# Reshaping a nanobody for a histidine kinase domain

Target sequence: MAAADPGPPAARDEPWPSAPEERLTRLVHDLRTPLTIVSGFADLLRRRSDLTEEQRAEYLTRLGDAATDLRAILDSERADRLG

Starting nanobody: EVQLLESGGGLVQPGGSLRLSCAASGFRIRTNTMSWVRQAPGKGPEWVSGIRPFSGDKYYADSVQGRFTISRDNSKNTLYLQMNSLRAEDTAVYYCARQSNRGNYTIKDLDGIVSRGQGTLVTVSS

Modelled complex:
């Protein structure tokens, strides 16, 4: 079957670095943006009382998406470390 | 310098398939929302598909759901669009796009696009 598979476009992650300093650098980098988004929307939702239901739902969705990104980053690191 | 380079377009018969590729440089697709946008002759741009950073959750316009598959290879920094069961109405220039994380944009919001390539032409004709 070696010649029959054109390499389907499966999702692939970059390998985690072996060196601890490089792993920490990647982890901090990856977490920064989604954490900023979570903090920003959480603050906005707490401070704004004038949001429509549609606006509030939109902001909660963006917050949830960013939280999912955070979980995915941590899950990827854990899977690599324990595997 | 951010660059996005689409390839894989061409002429194909209805019912056929094509795989588009987008080579990215100057940023990592792993950490960015990426999308495919198309523009048919004489029409405005239309969002086709998108993929979230990290989780890789995938989204599709109703018009392509079940026929197109977005994917990425983060190690190659490359985005893909597998297009099956092509129809004449899929004829368009297809653009690979990176979306801003700084605004309050949904994944299909064209106003959130901060980078795109030159596009690759897909023509579906008998």
């Amino acid at each position: 079957m070696a010649a029959a598979d054109p390499g389907p476009p499966a999702a692939r992650d970059e390998p985690w670095p072996s060196a601890p300093e490089e792993r920490l650098t990647r982890l901090v980098h990856d977490l920064r943006t989604p954490l900023t988004i979570v903090s920003g929307f959480a603050d906005l939702l707490r401070r704004r009382s004038d949001l429509t239901e549609e606006q509030r739902a939109e902001y909660l969705t963006r917050l949830g998406d960013a939280a999912t990104d955070l979980r995915a980053i941590l899950d990827s690191e854990r899977a690599d470390r324990l595997g | 310098e951010v660059q996005l380079l689409e390839s894989g377009g061409g002429l194909v018969q209805p019912g056929g398939s094509l795989r588009l590729s987008c080579a990215a440089s100057g940023f990592r697709i792993r950490t960015n929302t990426m999308s495919w946008v198309r523009q048919a002759p004489g029409k405005g741009p239309e969002w086709v598909s998108g993929i979230r950073p990290f989780s890789g959750d995938k989204y599709y316009a109703d018009s392509v759901q079940g026929r197109f598959t977005i994917s990425r290879d983060n190690s190659k920094n490359t985005l893909y669009l597998q297009m099956n069961s092509l129809r004449a109405e899929d004829t368009a220039v297809y653009y690979c796009a990176r979306q801003s994380n700084r605004g309050n944009y949904t994944i299909k919001d064209l106003d959130g696009i901060v980078s795109r390539g030159q596009g690759t032409l897909v023509t579906v004709s008998s």

The target comes from a signal transduction histidine kinase dimerisation/phosphoacceptor domain-containing protein. The site spans a loop carrying target Asp13 and Glu14 and a helical surface that includes target Asp30, Phe41, Arg62, Asp65 and Asp69.

Every structure here is predicted, and every binding outcome is computed from those structures rather than measured. Numbering is sequential along each chain and follows no antibody scheme. Residues belong to the nanobody unless marked as the target's.

## Candidate 1

What does Asp57Ile + Ile107Pro do to the starting design?

Predicted binding is greatly improved, making this the current lead. In CDR2, Asp57 only grazes target Thr68, whereas Ile57 rests against target Asp65 and Thr68. Nearby Ser55 also settles against target Thr68 and Asp69. Replacing a negative charge with a nonpolar side chain plausibly suits this acidic stretch. Position 107 in CDR3 makes no lasting contact either way, but proline could help by stiffening the loop.

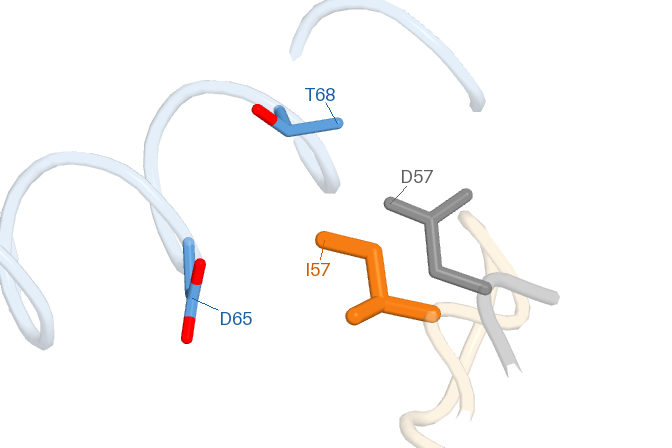
Asp57Ile beside target Asp65 and Thr68, with the old side chain gray, the new one orange and target residues blue. Here and below, any dashes link polar atoms that lie close in one sampled model; a bond that most other predictions lack is treated as absent in the text.

## Candidate 2

How does Arg52Tyr + Tyr105Trp compare with the current lead?

It ranks far worse and is dropped. Tyr52 in CDR2 still lies against target Asp65 but cannot replace arginine's salt bridge to target Asp69, and the nanobody shifts. In CDR3, Trp105 makes a backbone hydrogen bond to target Arg62, which Tyr105 only brushes. The lost charge pair is a likely cause, though the bulkier tryptophan may contribute.

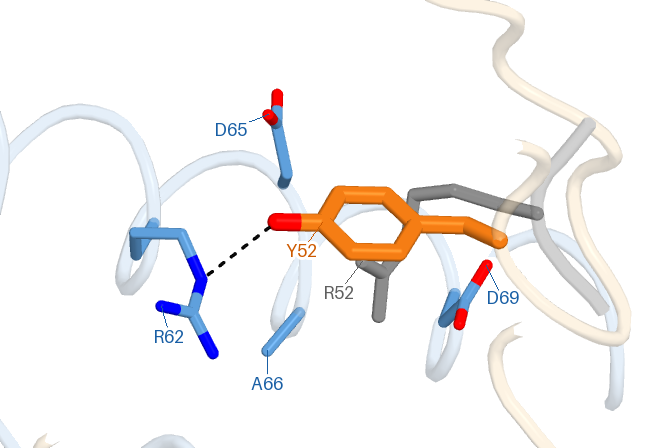
Arg52Tyr with target Arg62, Asp65, Ala66 and Asp69.

## Candidate 3

What follows from Ile29Phe + Asn104Leu?

The pair is expected to enhance affinity and becomes the current lead. Position 104 in CDR3 trades a backbone hydrogen bond to target Arg62 for packing against target Gly40, Phe41 and Leu44, a nonpolar patch that should suit leucine. As the nanobody repositions, Arg30 gains a salt bridge to target Asp13, while Arg28 loses its bridge to target Glu14. Position 29 in CDR1 has no consistent contact before or after, so any contribution is probably indirect.

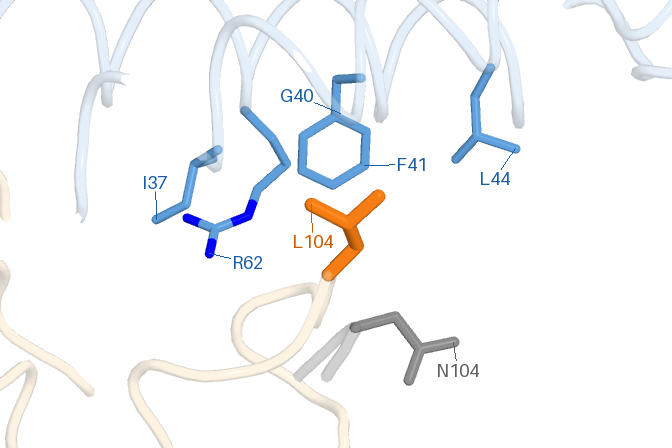
Asn104Leu with target Ile37, Gly40, Phe41, Leu44 and Arg62.

## Candidate 4

Where does Asn101Asp + Asp111Ser rank?

It ranks about the same, so the current lead stays. Although the pose moves, Asp101 in CDR3 sits against target Thr33 as the similarly shaped asparagine does. Position 111, also in CDR3, holds no stable contact in either form.

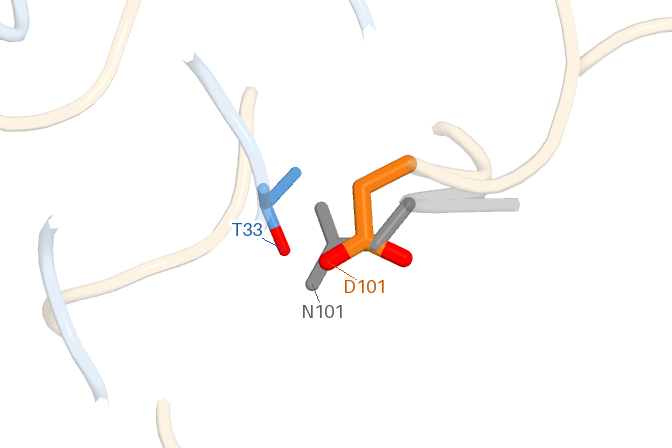
Asn101Asp beside target Thr33.

## Candidate 5

What is the effect of Gln99Met + Arg102Ser?

Predicted binding is essentially unchanged, and the pair is not kept. Neither CDR3 position engages the target steadily, before or after. Arg30 loses its salt bridge to target Asp13, which suggests that this particular pairing is dispensable here.

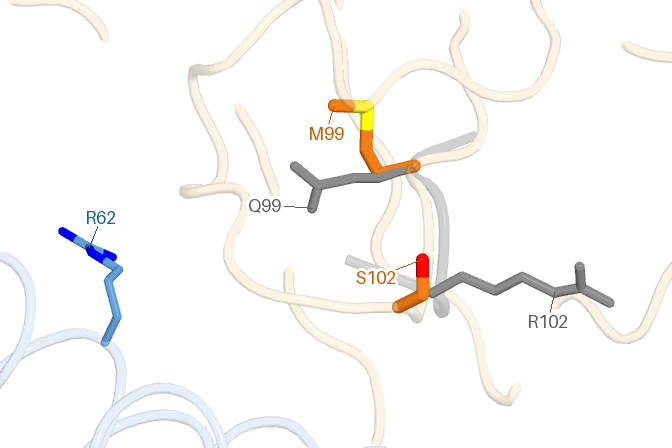
Gln99Met + Arg102Ser with target Arg62.

## Candidate 6

How does the nanobody fare with Arg28Tyr + Tyr59Val?

The changes are predicted to impair binding and are set aside. Tyr28 in CDR1 leans on target His29, as arginine does. In CDR2, however, Tyr59 packs against and hydrogen-bonds to target Asp65, and the short, nonpolar valine does neither. The pose also shifts, and Arg30 parts from target Asp13. Either loss could account for the decline.

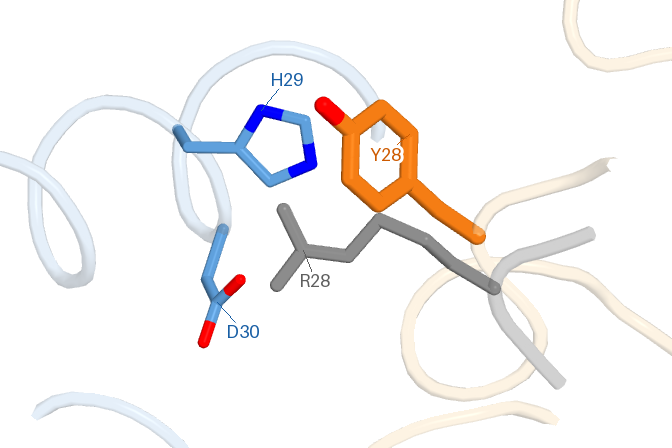
Arg28Tyr near target His29 and Asp30.

## Candidate 7

What happens with Ser55Asn + Thr106Asn?

Predicted binding is sharply reduced, and the current lead stands. Asn55 keeps serine's packing against target Thr68 and Asp69 and its hydrogen bonding to the latter, and adds a bond to the backbone of target Asp65. Yet its CDR2 neighbors Arg52 and Ile57 lose packing, perhaps because the larger residue crowds the loop. In CDR3, Asn106 exchanges threonine's packing against target Glu58 and Arg62 for a hydrogen bond to that glutamate. New hydrogen bonds need not repay lost fit.

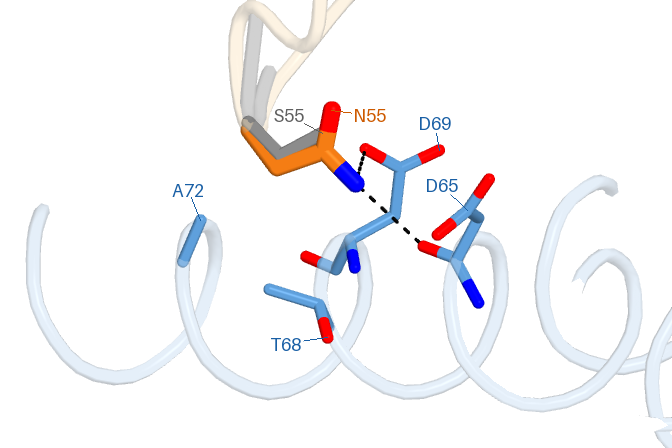
Ser55Asn with target Asp65, Thr68, Asp69 and Ala72.

## Candidate 8

How does Ser55Lys + Leu104Ile turn out?

This candidate ranks far worse and is discarded. Lysine might seem suited to an acidic surface, but Lys55 touches only target Thr68, giving up serine's hydrogen bonding to target Asp69. Arg52 also loses packing against that aspartate. Since Ile104 retains leucine's contacts with target Gly40, Phe41 and Leu44, position 55 is the likelier cause.

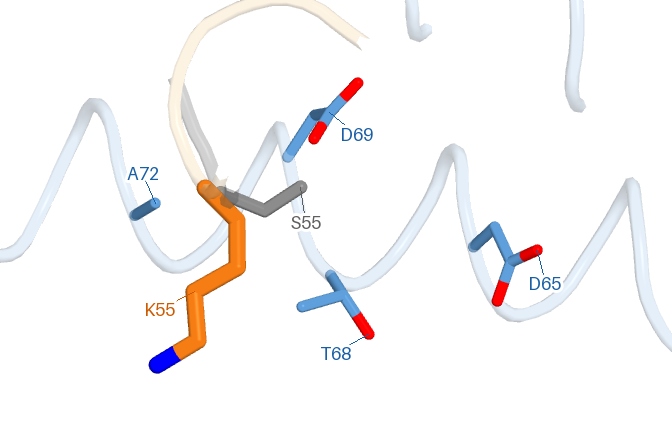
Ser55Lys with target Asp65, Thr68, Asp69 and Ala72.

## Candidate 9

What comes of Pro53Gly + Val114Asp?

The pair is predicted to improve binding and is carried forward as the current lead. Pro53 in CDR2 only skims target Asp69, and glycine makes no lasting contact. Neither does position 114 in CDR3, so direct contacts do not explain the gain. The effect may be indirect: Arg28 leaves target His29 and regains its salt bridge to target Glu14, though it also meets the like-charged target Arg26.

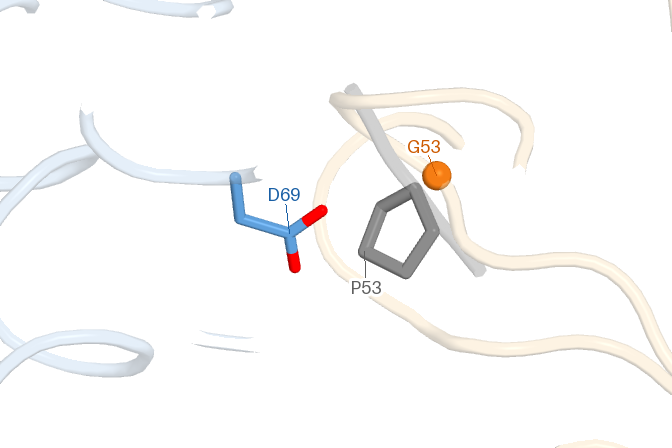
Pro53Gly near target Asp69.

## Candidate 10

How does Arg30Tyr + Arg52Ser measure up against the current lead?

It is expected to reduce affinity greatly and is not adopted. Tyr30 in CDR1 touches target Glu14 and hydrogen-bonds to target Asp30, but arginine's salt bridges to target Asp13 and Asp30 are gone. Ser52 scarcely reaches target Asp69, the charge partner of Arg52, and the nanobody shifts. Neutral side chains appear to be poor substitutes at these acidic spots, although each change's share is unknown.

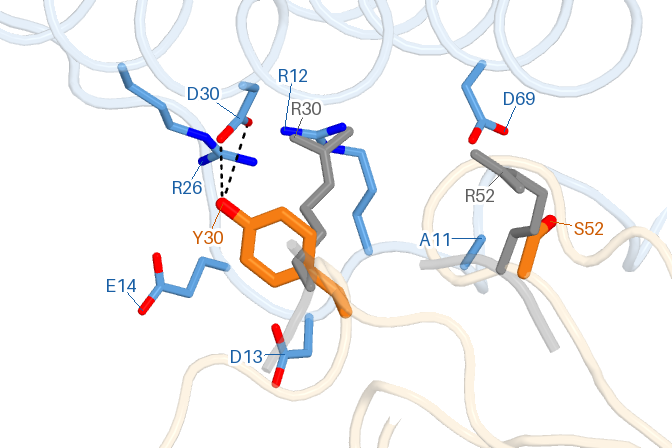
Arg30Tyr + Arg52Ser with target residues including Asp13, Glu14, Asp30 and Asp69.

## Candidate 11

What does Asn101Asp + Leu104Ser do?

Predicted binding is reduced, so neither change is kept. Leu104 covers target Ile37, Gly40 and Phe41, whereas the small, polar serine finds no steady partner. Asp101 only grazes target Thr33, and Arg30 loses its bridge to target Asp30. Because Asn101Asp is tolerated in candidate 4, the missing leucine is the more probable cause.

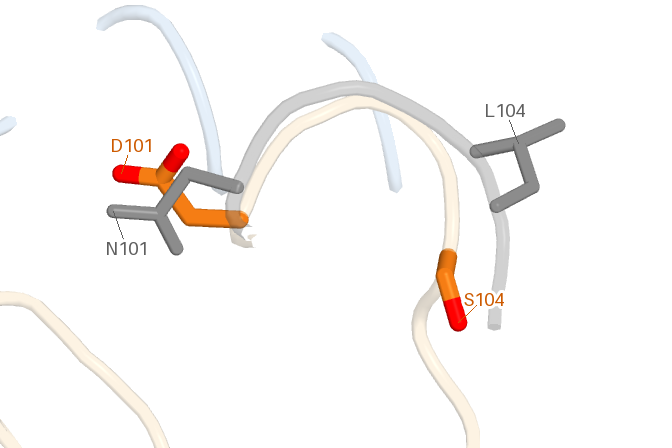
Asn101Asp + Leu104Ser, with the old binder laid onto the new pose and no target residue close enough to draw.

## Candidate 12

Where does Arg28Trp + Tyr59Glu leave the design?

It ranks worse, and the current lead remains. In a shifted pose, Trp28 rests on target His29, without arginine's salt bridges to target Glu14 and Asp30. Glu59 gains a salt bridge to target Arg62 but puts negative charge beside target Asp65, tyrosine's hydrogen-bond partner. That repulsion may offset the new attraction.

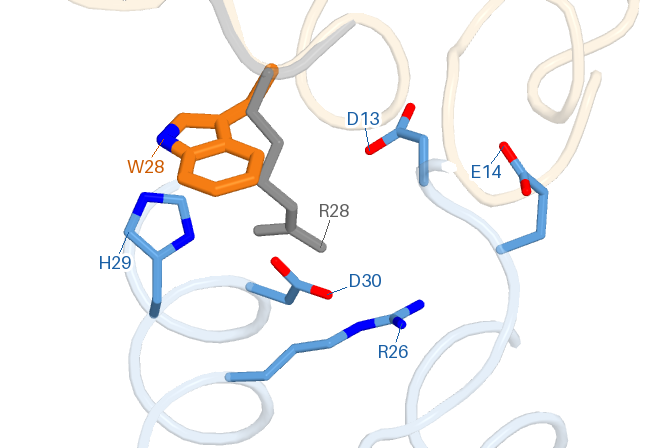
Arg28Trp with target Asp13, Glu14, Arg26, His29 and Asp30.

## Candidate 13

What is the outcome of Leu104Val + Thr106Pro?

These CDR3 changes are expected to reduce affinity and are left behind. Valine is nonpolar but shorter than leucine, and merely brushes target Phe41 and Arg62. Pro106 keeps threonine's contact with target Arg62 but loses target Glu58 and Tyr59. Thinner packing at either position could explain the result.

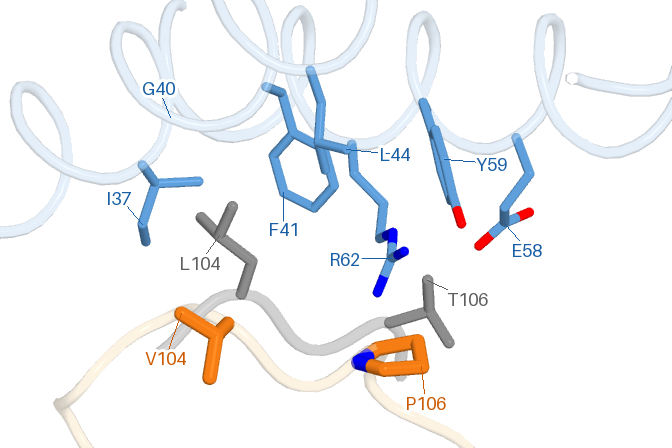
Leu104Val + Thr106Pro with target residues including Ile37, Phe41, Glu58, Tyr59 and Arg62.

## Candidate 14

How does the design respond to Arg30Trp + Tyr59Phe?

Predicted binding is greatly reduced, and the pair is dropped. Like tyrosine before it, Trp30 touches target Glu14 and hydrogen-bonds to target Asp30 but forms no salt bridge. Arg28 also loses its bridge to target Glu14. Phe59 keeps the ring's packing against target Arg62 and Asp65 but lacks the hydroxyl to bond with that aspartate. Aromatic packing apparently cannot replace these polar interactions.

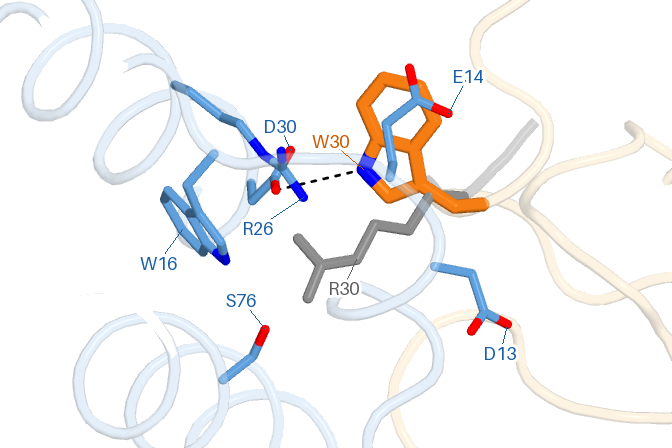
Arg30Trp with target Asp13, Glu14, Trp16, Arg26, Asp30 and Ser76.

## Candidate 15

What results from Arg30Trp + Ser55Glu?

It ranks far worse and is not kept. No reliable pose emerges, so the new contacts are unknown. Plausibly, removing the arginine that pairs with target Asp13 and Asp30 while placing glutamate near target Asp69 disrupts the fit to both acidic regions.

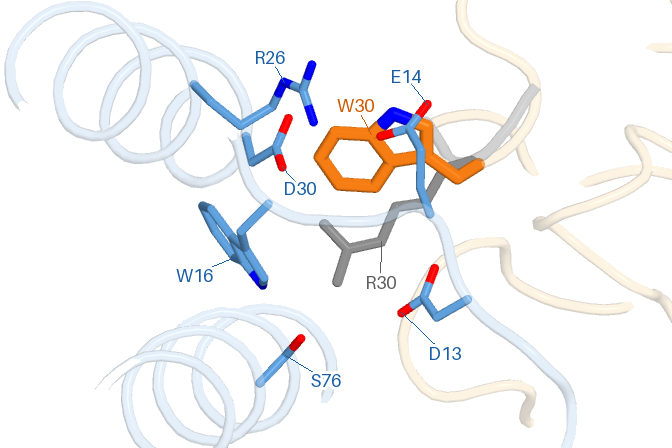
Arg30Trp, with the variant laid onto the earlier design's pose, near target residues including Asp13, Glu14 and Asp30.

## Candidate 16

How does Gly53Ala + Leu104Ser fare?

The pair is predicted to impair binding, leaving the current lead in place. Ala53 makes glancing contact with target Asp69. This time Ser104 touches target Gly40 and Phe41 and hydrogen-bonds to the latter's backbone, but it misses target Ile37. Arg28 also loses its bridge to target Asp30. Less nonpolar coverage fits both Ser104 candidates, though alanine may also constrain CDR2.

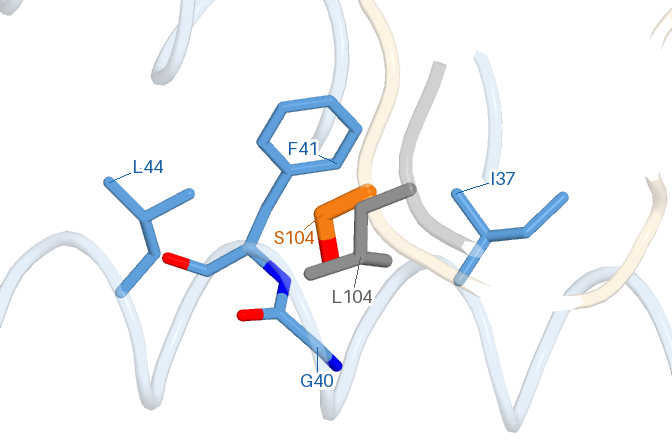
Leu104Ser with target Ile37, Gly40, Phe41 and Leu44.

## The resulting design

Candidate 9 is the overall best and ranks far better than the start. It carries Ile29Phe + Pro53Gly + Asp57Ile + Asn104Leu + Ile107Pro + Val114Asp.

Final nanobody: EVQLLESGGGLVQPGGSLRLSCAASGFRFRTNTMSWVRQAPGKGPEWVSGIRGFSGIKYYADSVQGRFTISRDNSKNTLYLQMNSLRAEDTAVYYCARQSNRGLYTPKDLDGIDSRGQGTLVTVSS

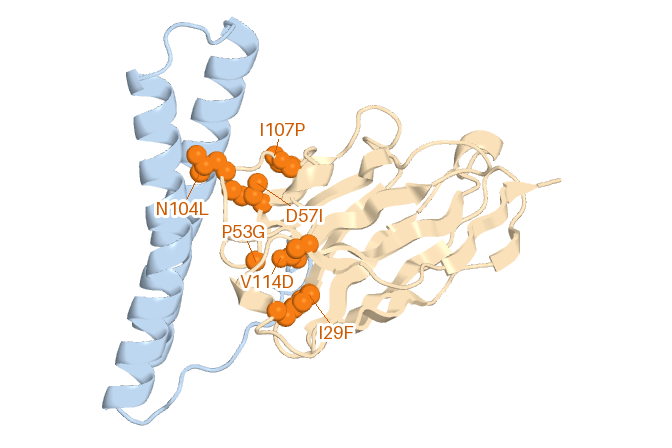
The whole final complex, with the target pale blue, the binder pale orange and side chains that differ from the start as orange spheres.

## What this target wants from a binder

Because the changes come in pairs, preferences at single positions are inferences. The predictions favor positive charge facing the acidic regions: Arg28 and Arg30 toward target Asp13, Glu14 and Asp30, and Arg52 toward target Asp69.

In CDR2, they favor a small hydrogen-bonding Ser55 at target Asp69, a nonpolar Ile57 against target Asp65 and Thr68, and Tyr59 offering both ring and hydroxyl to target Asp65. Phe54, never varied, lies against target Asp30, Asp69 and Ile73. In CDR3, they favor leucine's nonpolar reach at 104, covering target Ile37, Gly40 and Phe41, with Thr106 against target Glu58, Tyr59 and Arg62.

The predictions argue against neutral replacements for the interface arginines, larger or charged residues at 55, short side chains at 104, and acidic residues next to target Asp65 or Asp69.